Scientist: The target is a cupin from Betaproteobacteria: MTRDEFELEMRAAGFTAFTEVSREADGHLDTHSHPFEARALILAGEIRIESDGLSRRYGPGDIFHLAAGAPHSEDYGPAGVHYLAARR

The starting nanobody, numbered sequentially along the chain, is: QVQLQESGGGLVQPGGSLRLSCAASGSTSSIYFTGWYRQAPGKQREQVATIFSSGSTNYADSVKGRFTISRDNAKNTVYLQMNSLKPEDTAVYYCNAMYRGSNGRPASSWGQGTQVTVSS

Predicted complex (target, then binder):
């Protein structure tokens, strides 16, 4: 999915808060949660999300979804990750 | 392909200001983002501020309103203006960039780090 397609779909779905996010090469973020729902389009690099006992890897053009309050951890690829996050 | 050189660290009193610089050389037109991270002794490295090729910026909550990231495209340099410094801002500050490598895949570069010490 392209950035423009993602933004259009997210606005149609009621997401109005968009943020570009960067994470460092080979970085890790311990299990945490957010009070908001998030969907994110990977623009460059890679991220692995571990949530609900499942581990999934996302690269450019992929989208990950985190429900409000969902516990998850993050691992970033050898060049880090750059993504566009939509929140509601 | 992108090399980063930090400068501007030092010793400053609480409430003071410093400006860090990160000069980039090499294939600087291929940079996706440039950002500042910091690591205090015994702590995990944390993200401080990032400027994206789009011009958008992102800040850690602990520095919002006090720190400003900016870029001078003519000099290929990213700055971190640090105002109202506190002892808890004491750390080694690292510049980091993600860019498009020669193989077309993302690559990452780090600077050497510059020490910032805020001491009363």
């Amino acid at each position: 999915m392209t950035r423009d397609e993602f933004e259009l779909e997210m606005r149609a779905a009621g997401f109005t808060a968009f943020t570009e996010v960067s994470r460092e090469a080979d970085g890790h973020l311990d299990t945490h949660s957010h009070p908001f729902e998030a969907r994110a389009l990977i623009l460059a690099g890679e991220i692995r999300i571990e949530s609900d006992g499942l581990s999934r890897r996302y690269g450019p053009g992929d989208i990950f979804h985190l429900a409000a309050g969902a516990p998850h951890s993050e691992d970033y690829g050898p060049a880090g990750v750059h993504y566009l996050a939509a929140r509601r | 392909q992108v090399q980063l050189q930090e400068s501007g660290g030092g010793l400053v009193q609480p409430g003071g200001s410093l400006r860090l610089s990160c000069a980039a050389s090499g294939s600087t037109s291929s940079i996706y983002f440039t950002g500042w991270y910091r690591q205090a002794p015994g702590k995990q490295r944390e993200q401080v501020a990032t400027i994206f090729s789009s011009g958008s910026t992102n800040y850690a909550d602990s520095v919002k309103g006090r720190f400003t990231i900016s870029r001078d495209n003519a000099k290929n340099t990213v700055y971190l203006q640090m105002n109202s410094l506190k002892p808890e801002d004491t750390a080694v500050y690292y510049c980091n960039a993600m860019y498009r490598g020669s193989n077309g895949r993302p690559a990452s570069s780090w600077g050497q780090g510059t020490q910032v010490t805020v001491s009363s």

The structures and binding effects here are model predictions, so experiments might show something different.

Would T57I with R100Q disrupt the nanobody's binding?

Colleague: No, the pair is predicted to enhance it. Position 57 in CDR2 and position 100 in CDR3 make no lasting contact with the target before or after, so the contacts don't explain the gain. Both mutations enter the parent sequence, the best design so far, against which each new candidate is compared.

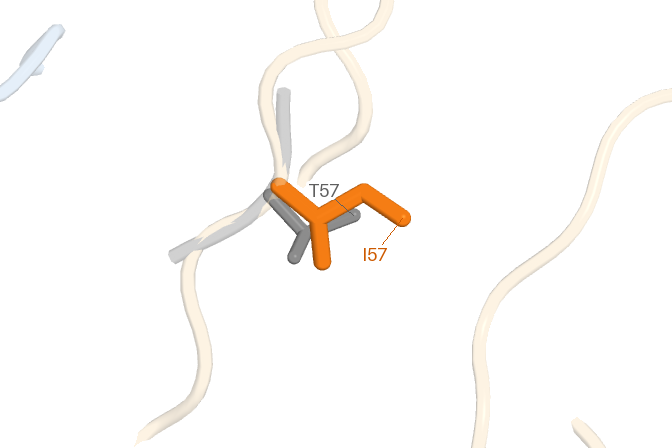
T57I, with no target residue close enough to draw; close-ups show old side chains in gray, new ones in orange and target residues in blue. Dashes in these pictures mark polar contacts in a single prediction; the text follows the consensus of the predictions, so the two can differ.

Scientist: A candidate with T50L and S108T binds about as well as the parent sequence. True or false?

Colleague: False; it is predicted to bind far worse, with no reliable pose. T50 in CDR2 hydrogen-bonds to the target's S22, and S108 in CDR3 rests against its A79. Leucine cannot make that bond and threonine adds a branch, so either could be responsible.

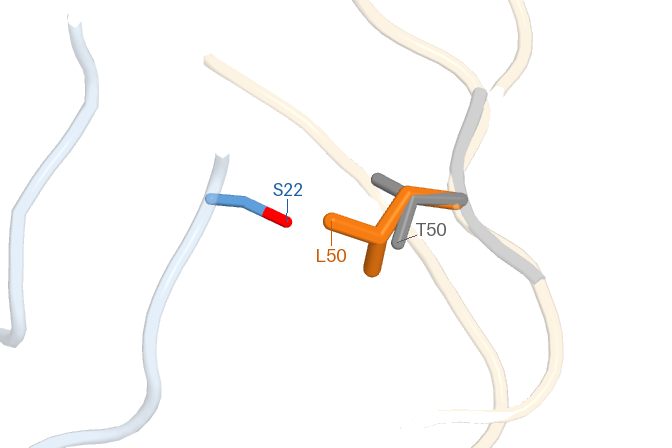
T50L beside target S22, overlaid on the parent's pose.

Scientist: P106D makes a better binder. Agree or disagree?

Colleague: Disagree; predicted binding is much worse, and its placement is uncertain. P106 in CDR3 lies against the target's G45. Aspartate is costly to strip of water, and glycine has no side chain to compensate, so the charge may be unwelcome there.

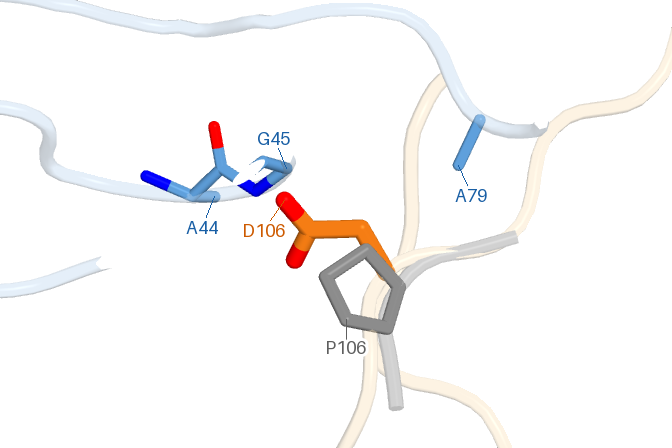
P106D with target A44, G45 and A79, overlaid on the parent's pose.

Scientist: Is M98L likely to make the nanobody stickier?

Colleague: No, it is expected to be far less sticky, and no convincing complex emerges. M98 in CDR3 nestles against the target's A44, A79, G80 and V81. Leucine is also hydrophobic, but it is shorter and branched, which suggests this patch needs methionine's reach and flexibility.

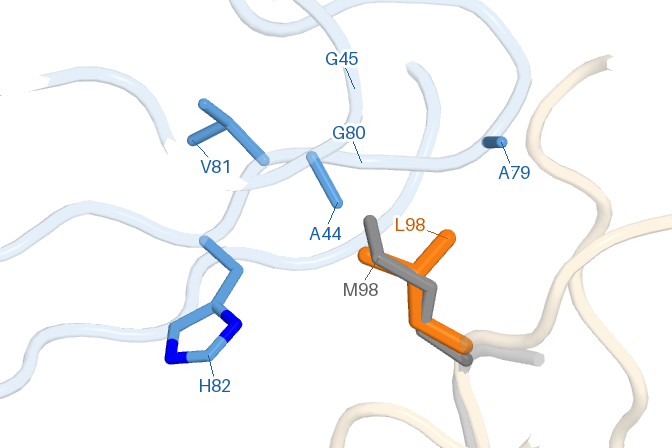
M98L with target A44, G45, A79, G80, V81 and H82.

Scientist: Could F33K with M98A boost affinity?

Colleague: No, predicted affinity falls sharply, without a dependable pose. F33 in CDR1 leans on the target's S22 and H82, where lysine would introduce a charge. Alanine would give up most of M98's nonpolar surface. Their effects can't be separated here.

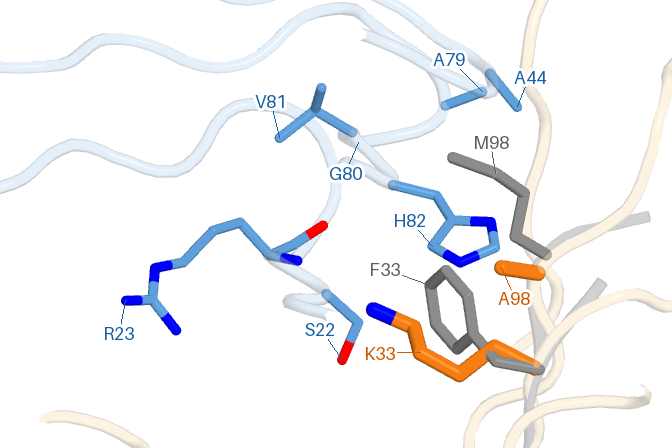
F33K and M98A near target S22, A44, V81 and H82, overlaid on the parent's pose.

Scientist: Suppose someone swaps in F52W. Is that an upgrade?

Colleague: No, it is a large predicted downgrade, with the binding mode unresolved. F52 in CDR2 covers the target's strand at E20, V21 and S22, and also touches its H82. Tryptophan stays aromatic, but its larger double ring may not fit that space.

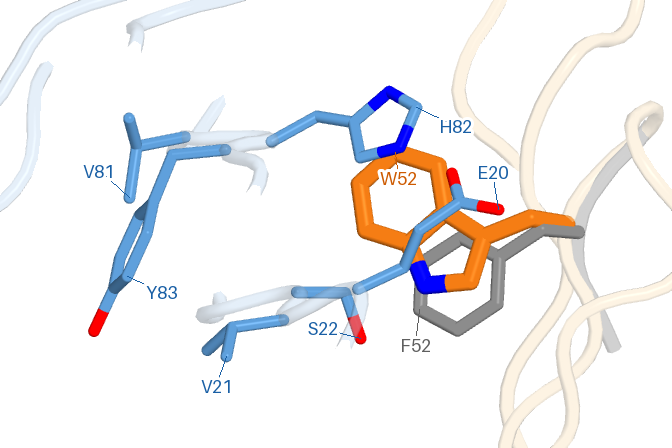
F52W near target E20, V21, S22 and H82, overlaid on the parent's pose.

Scientist: Would P106A disrupt binding?

Colleague: No, predicted binding improves. Proline sits against the target's G45, whereas alanine only grazes G45 and A79, so extra contact isn't the explanation. A small, uncharged residue may let CDR3 settle more comfortably while avoiding aspartate's charge. P106A joins the parent sequence.

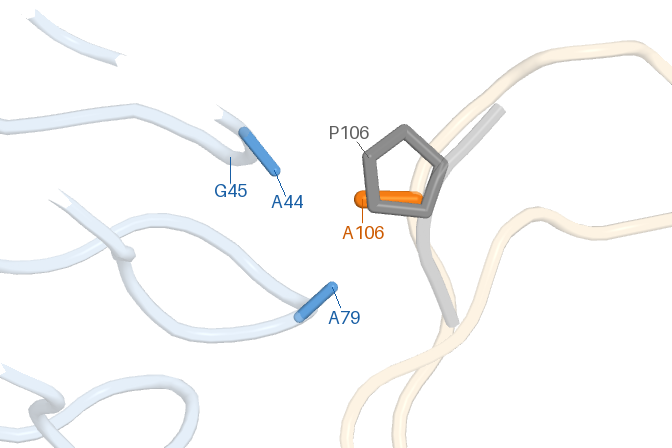
P106A with target A44, G45 and A79.

Scientist: S54Y with M98W leaves binding about equal. True or false?

Colleague: False; modelled binding is far worse, with no trustworthy pose. S54 in CDR2 hydrogen-bonds to the target's E20, and tyrosine would move the hydroxyl much farther out. Tryptophan could also crowd the target's A79 and G80, which M98 touches. Either change might spoil the fit.

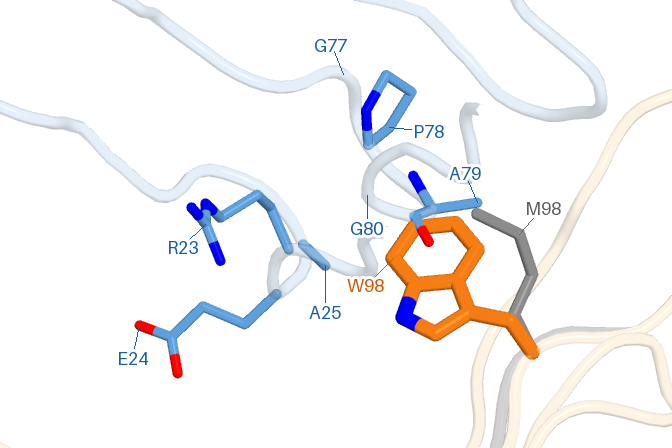
M98W near target P78, A79 and G80, overlaid on the parent's pose.

Scientist: F33D with S108N beats the parent sequence. Agree or disagree?

Colleague: Disagree; it is predicted to be much weaker, and its docking is uncertain. Aspartate replaces the ring against the target's S22 and H82 with a negative charge, while asparagine enlarges the small side chain beside its A79. Both are plausible costs.

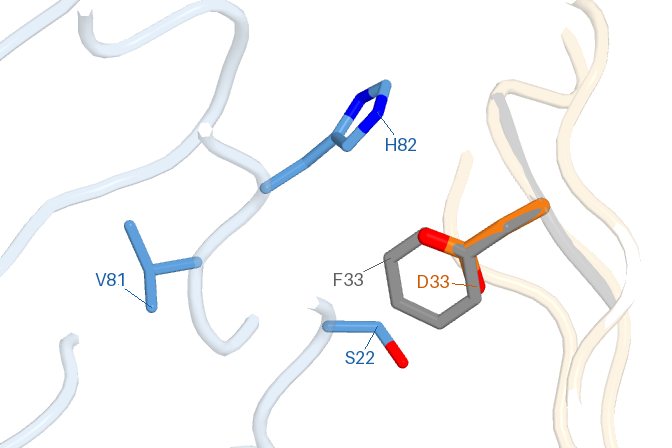
F33D with target S22, V81 and H82, overlaid on the parent's pose.

Scientist: Are S54G and S56G together likely to make it stickier?

Colleague: No, likely less sticky, according to the prediction. Both CDR2 serines hydrogen-bond to the target's E20. Afterward, G54 has no lasting contact and G56 only brushes E20. Hydroxyls suit a carboxylate, so losing them probably matters, though glycine may also loosen the loop.

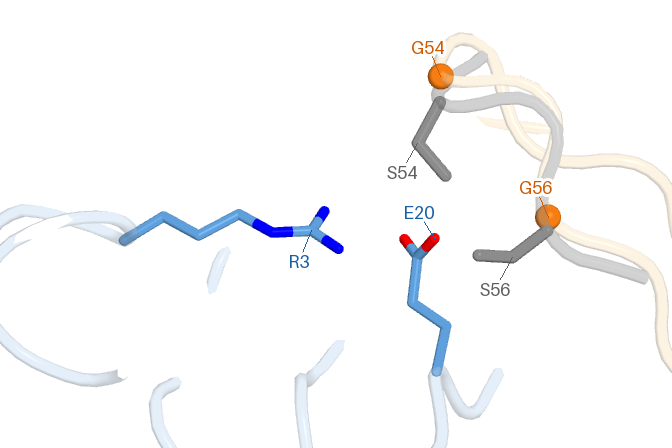
S54G and S56G with target R3 and E20.

Scientist: Could F33L with M98I raise affinity?

Colleague: No, computed affinity drops steeply, and no pose is convincing. Leucine removes the flat ring from the target's S22 and H82, and isoleucine brings a branched chain to its patch around A44 and V81. The drop echoes M98L, though F33L may contribute. Staying hydrophobic is apparently not enough.

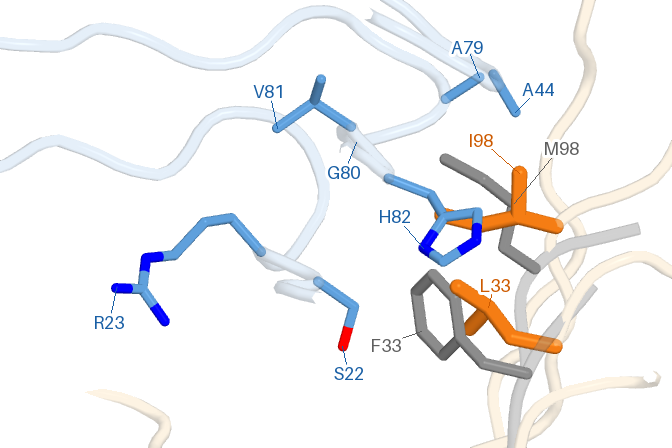
F33L and M98I near target S22, A44, V81 and H82.

Scientist: Would swapping in T28I be an upgrade?

Colleague: No, the prediction is more of a wash. Neither threonine nor isoleucine at this CDR1 position keeps contact with the target, which fits the lack of effect. The parent sequence stays as it is.

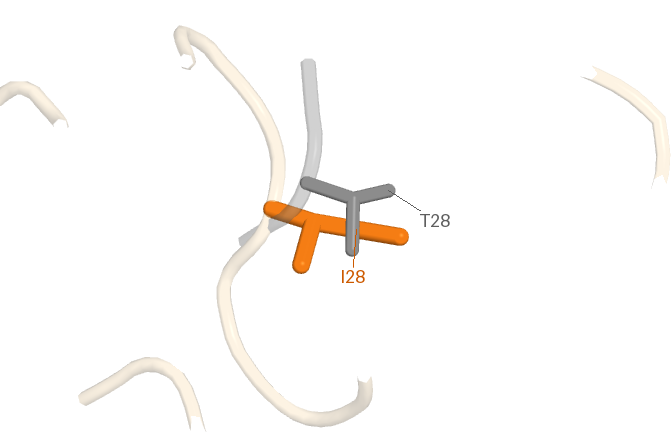
T28I, with no target residue close enough to draw.

Scientist: Would S54N with S108Y disrupt binding?

Colleague: Yes, severely in the prediction, leaving the pose in doubt. Asparagine can donate hydrogen bonds, but may not meet the target's E20 as serine does. Tyrosine puts a large ring where S108 sits near the target's A79. Neither can be blamed alone.

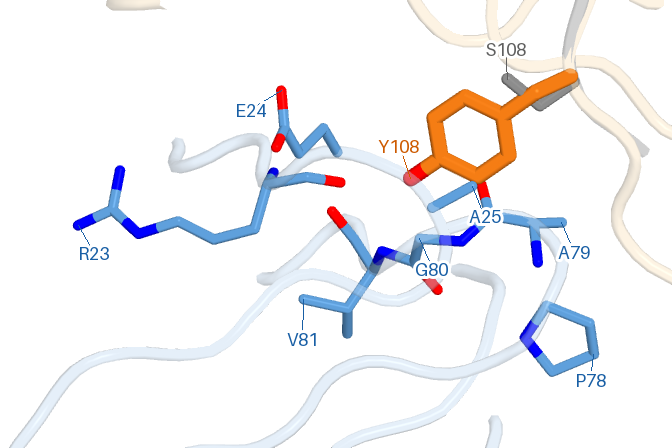
S108Y near target E24, A25 and A79, overlaid on the parent's pose.

Scientist: A candidate with Y32I and T50I binds about as well as the parent sequence. True or false?

Colleague: False; it is predicted to bind worse. Y32 in CDR1 contacts the target's A44, whereas I32 contacts its H82, and the binder's M98 loses touch with A44 too. I50 only skims the target's S22, where threonine makes a hydrogen bond. Uncovering A44 or losing that bond could each account for it.

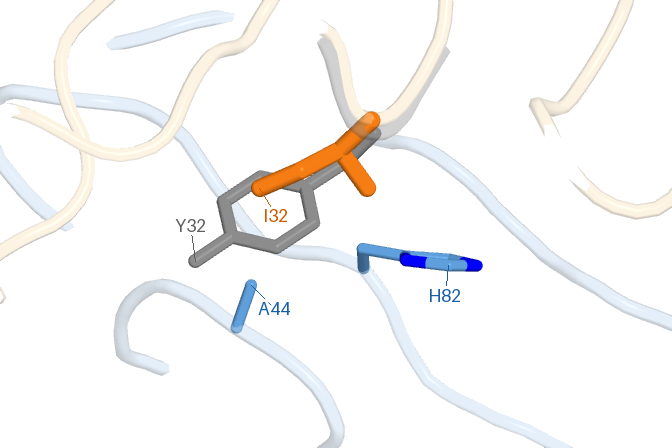
Y32I with target A44 and H82.

Scientist: T28I with F33N makes a better binder. Agree or disagree?

Colleague: Agree, it is predicted to bind better. Where F33 simply rests on the target's S22 and H82, N33 hydrogen-bonds to both. Its neutral amide can donate and accept, which may suit these polar partners better than phenylalanine, leucine or a charged group. The binder's M98 gains contact with H82 while letting go of A79 and G80, and its Q47 loses a bond to S22.

I28 still makes no lasting contact, and T28I alone looks neutral on the same parent, so F33N probably drives the gain. Both are carried forward.

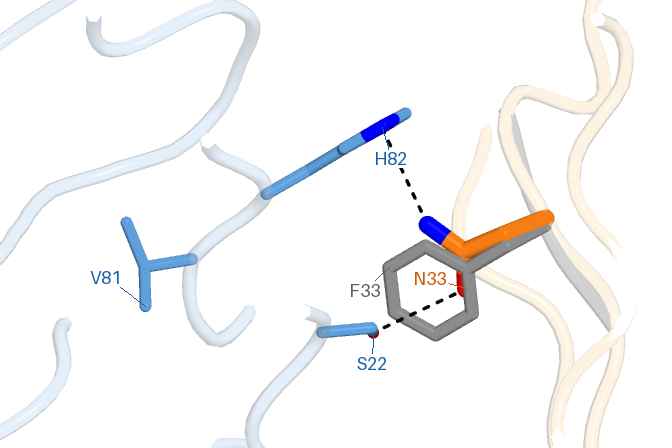
F33N with target S22, V81 and H82.

Scientist: Is F52D with A107E likely to make it stickier?

Colleague: No, it is expected to be far less sticky, with no settled pose. Aspartate removes F52's broad contact with the target's strand and sets a negative charge near its E20. Glutamate adds another where A107 in CDR3 just brushes the target's A79. Lost packing and repulsion are both possible causes.

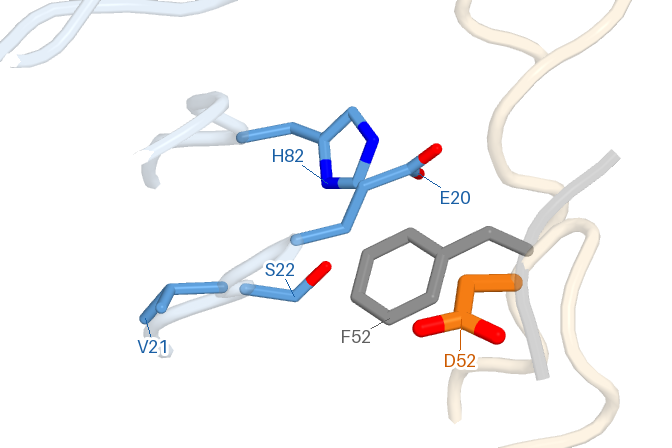
F52D with target E20, V21, S22 and H82.

Scientist: Could S108F boost affinity?

Colleague: No, predicted affinity is greatly reduced, and the pose is unreliable. S108 only lightly touches the target's A25 and A79, but that needn't mean there is spare room. Crowding by the ring is a reasonable inference, consistent with the poor results of the paired candidates carrying threonine, asparagine or tyrosine here.

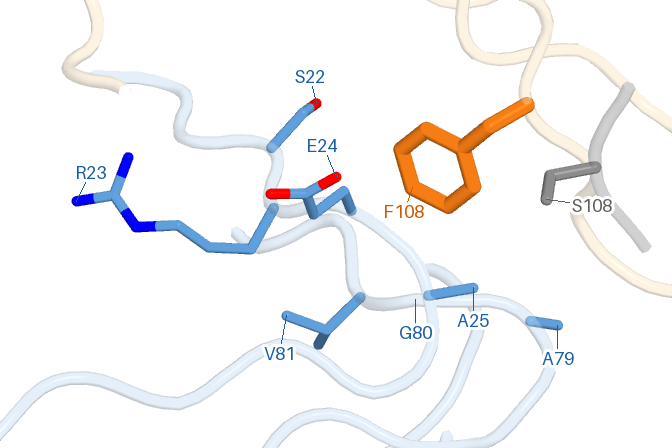
S108F near target E24, A25 and A79.

Scientist: Which design is best overall?

Colleague: The one carrying T28I, F33N, T57I, R100Q and P106A: QVQLQESGGGLVQPGGSLRLSCAASGSISSIYNTGWYRQAPGKQREQVATIFSSGSINYADSVKGRFTISRDNAKNTVYLQMNSLKPEDTAVYYCNAMYQGSNGRAASSWGQGTQVTVSS

It is predicted to bind far better than the starting nanobody, although confidence in its modelled interface is only moderate.

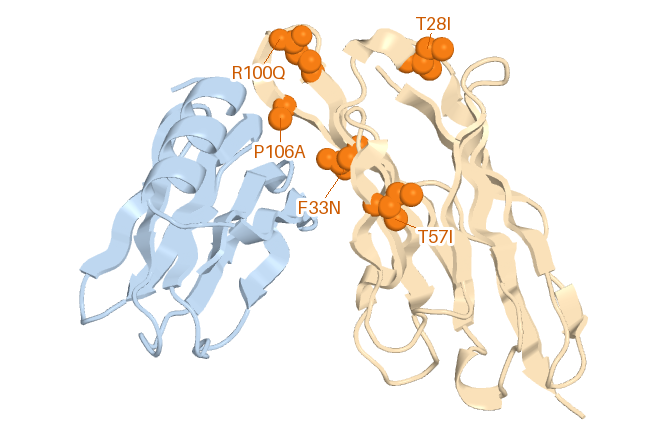
The final complex, with the target pale blue, the binder pale orange and side chains that differ from the start as orange spheres.

Scientist: What does this target want from a binder?

Colleague: The predictions favor polar partners along its stretch from E20 to E24, with closely fitted packing alongside. The binder's S54 and S56 offer hydroxyls to target E20, and N58 bonds to that residue's backbone. N33 supplies a neutral amide for target S22 and H82. In the framework, Q47 bonds to target R23 and the S22 backbone, while Y37 and W110 lie against target E24 and R45 forms a salt bridge with it. None of the mutations tests N58 or those framework residues.

For packing, the predictions favor phenylalanine at binder position 52, over target E20 to S22 and H82, and flexible methionine at 98, against target A44, V81 and H82. They also favor alanine at 106 and serine at 108. Y32 and T50 seem worth keeping, though they are only changed in pairs and T50's bond is absent from the final model.

They argue against extra bulk at 52 or 108, a branched replacement at 98, a negative charge at 106 and removing both hydroxyls that bond to target E20. Charges at 33, 52 and 107 also look risky, on the weaker evidence of paired mutations.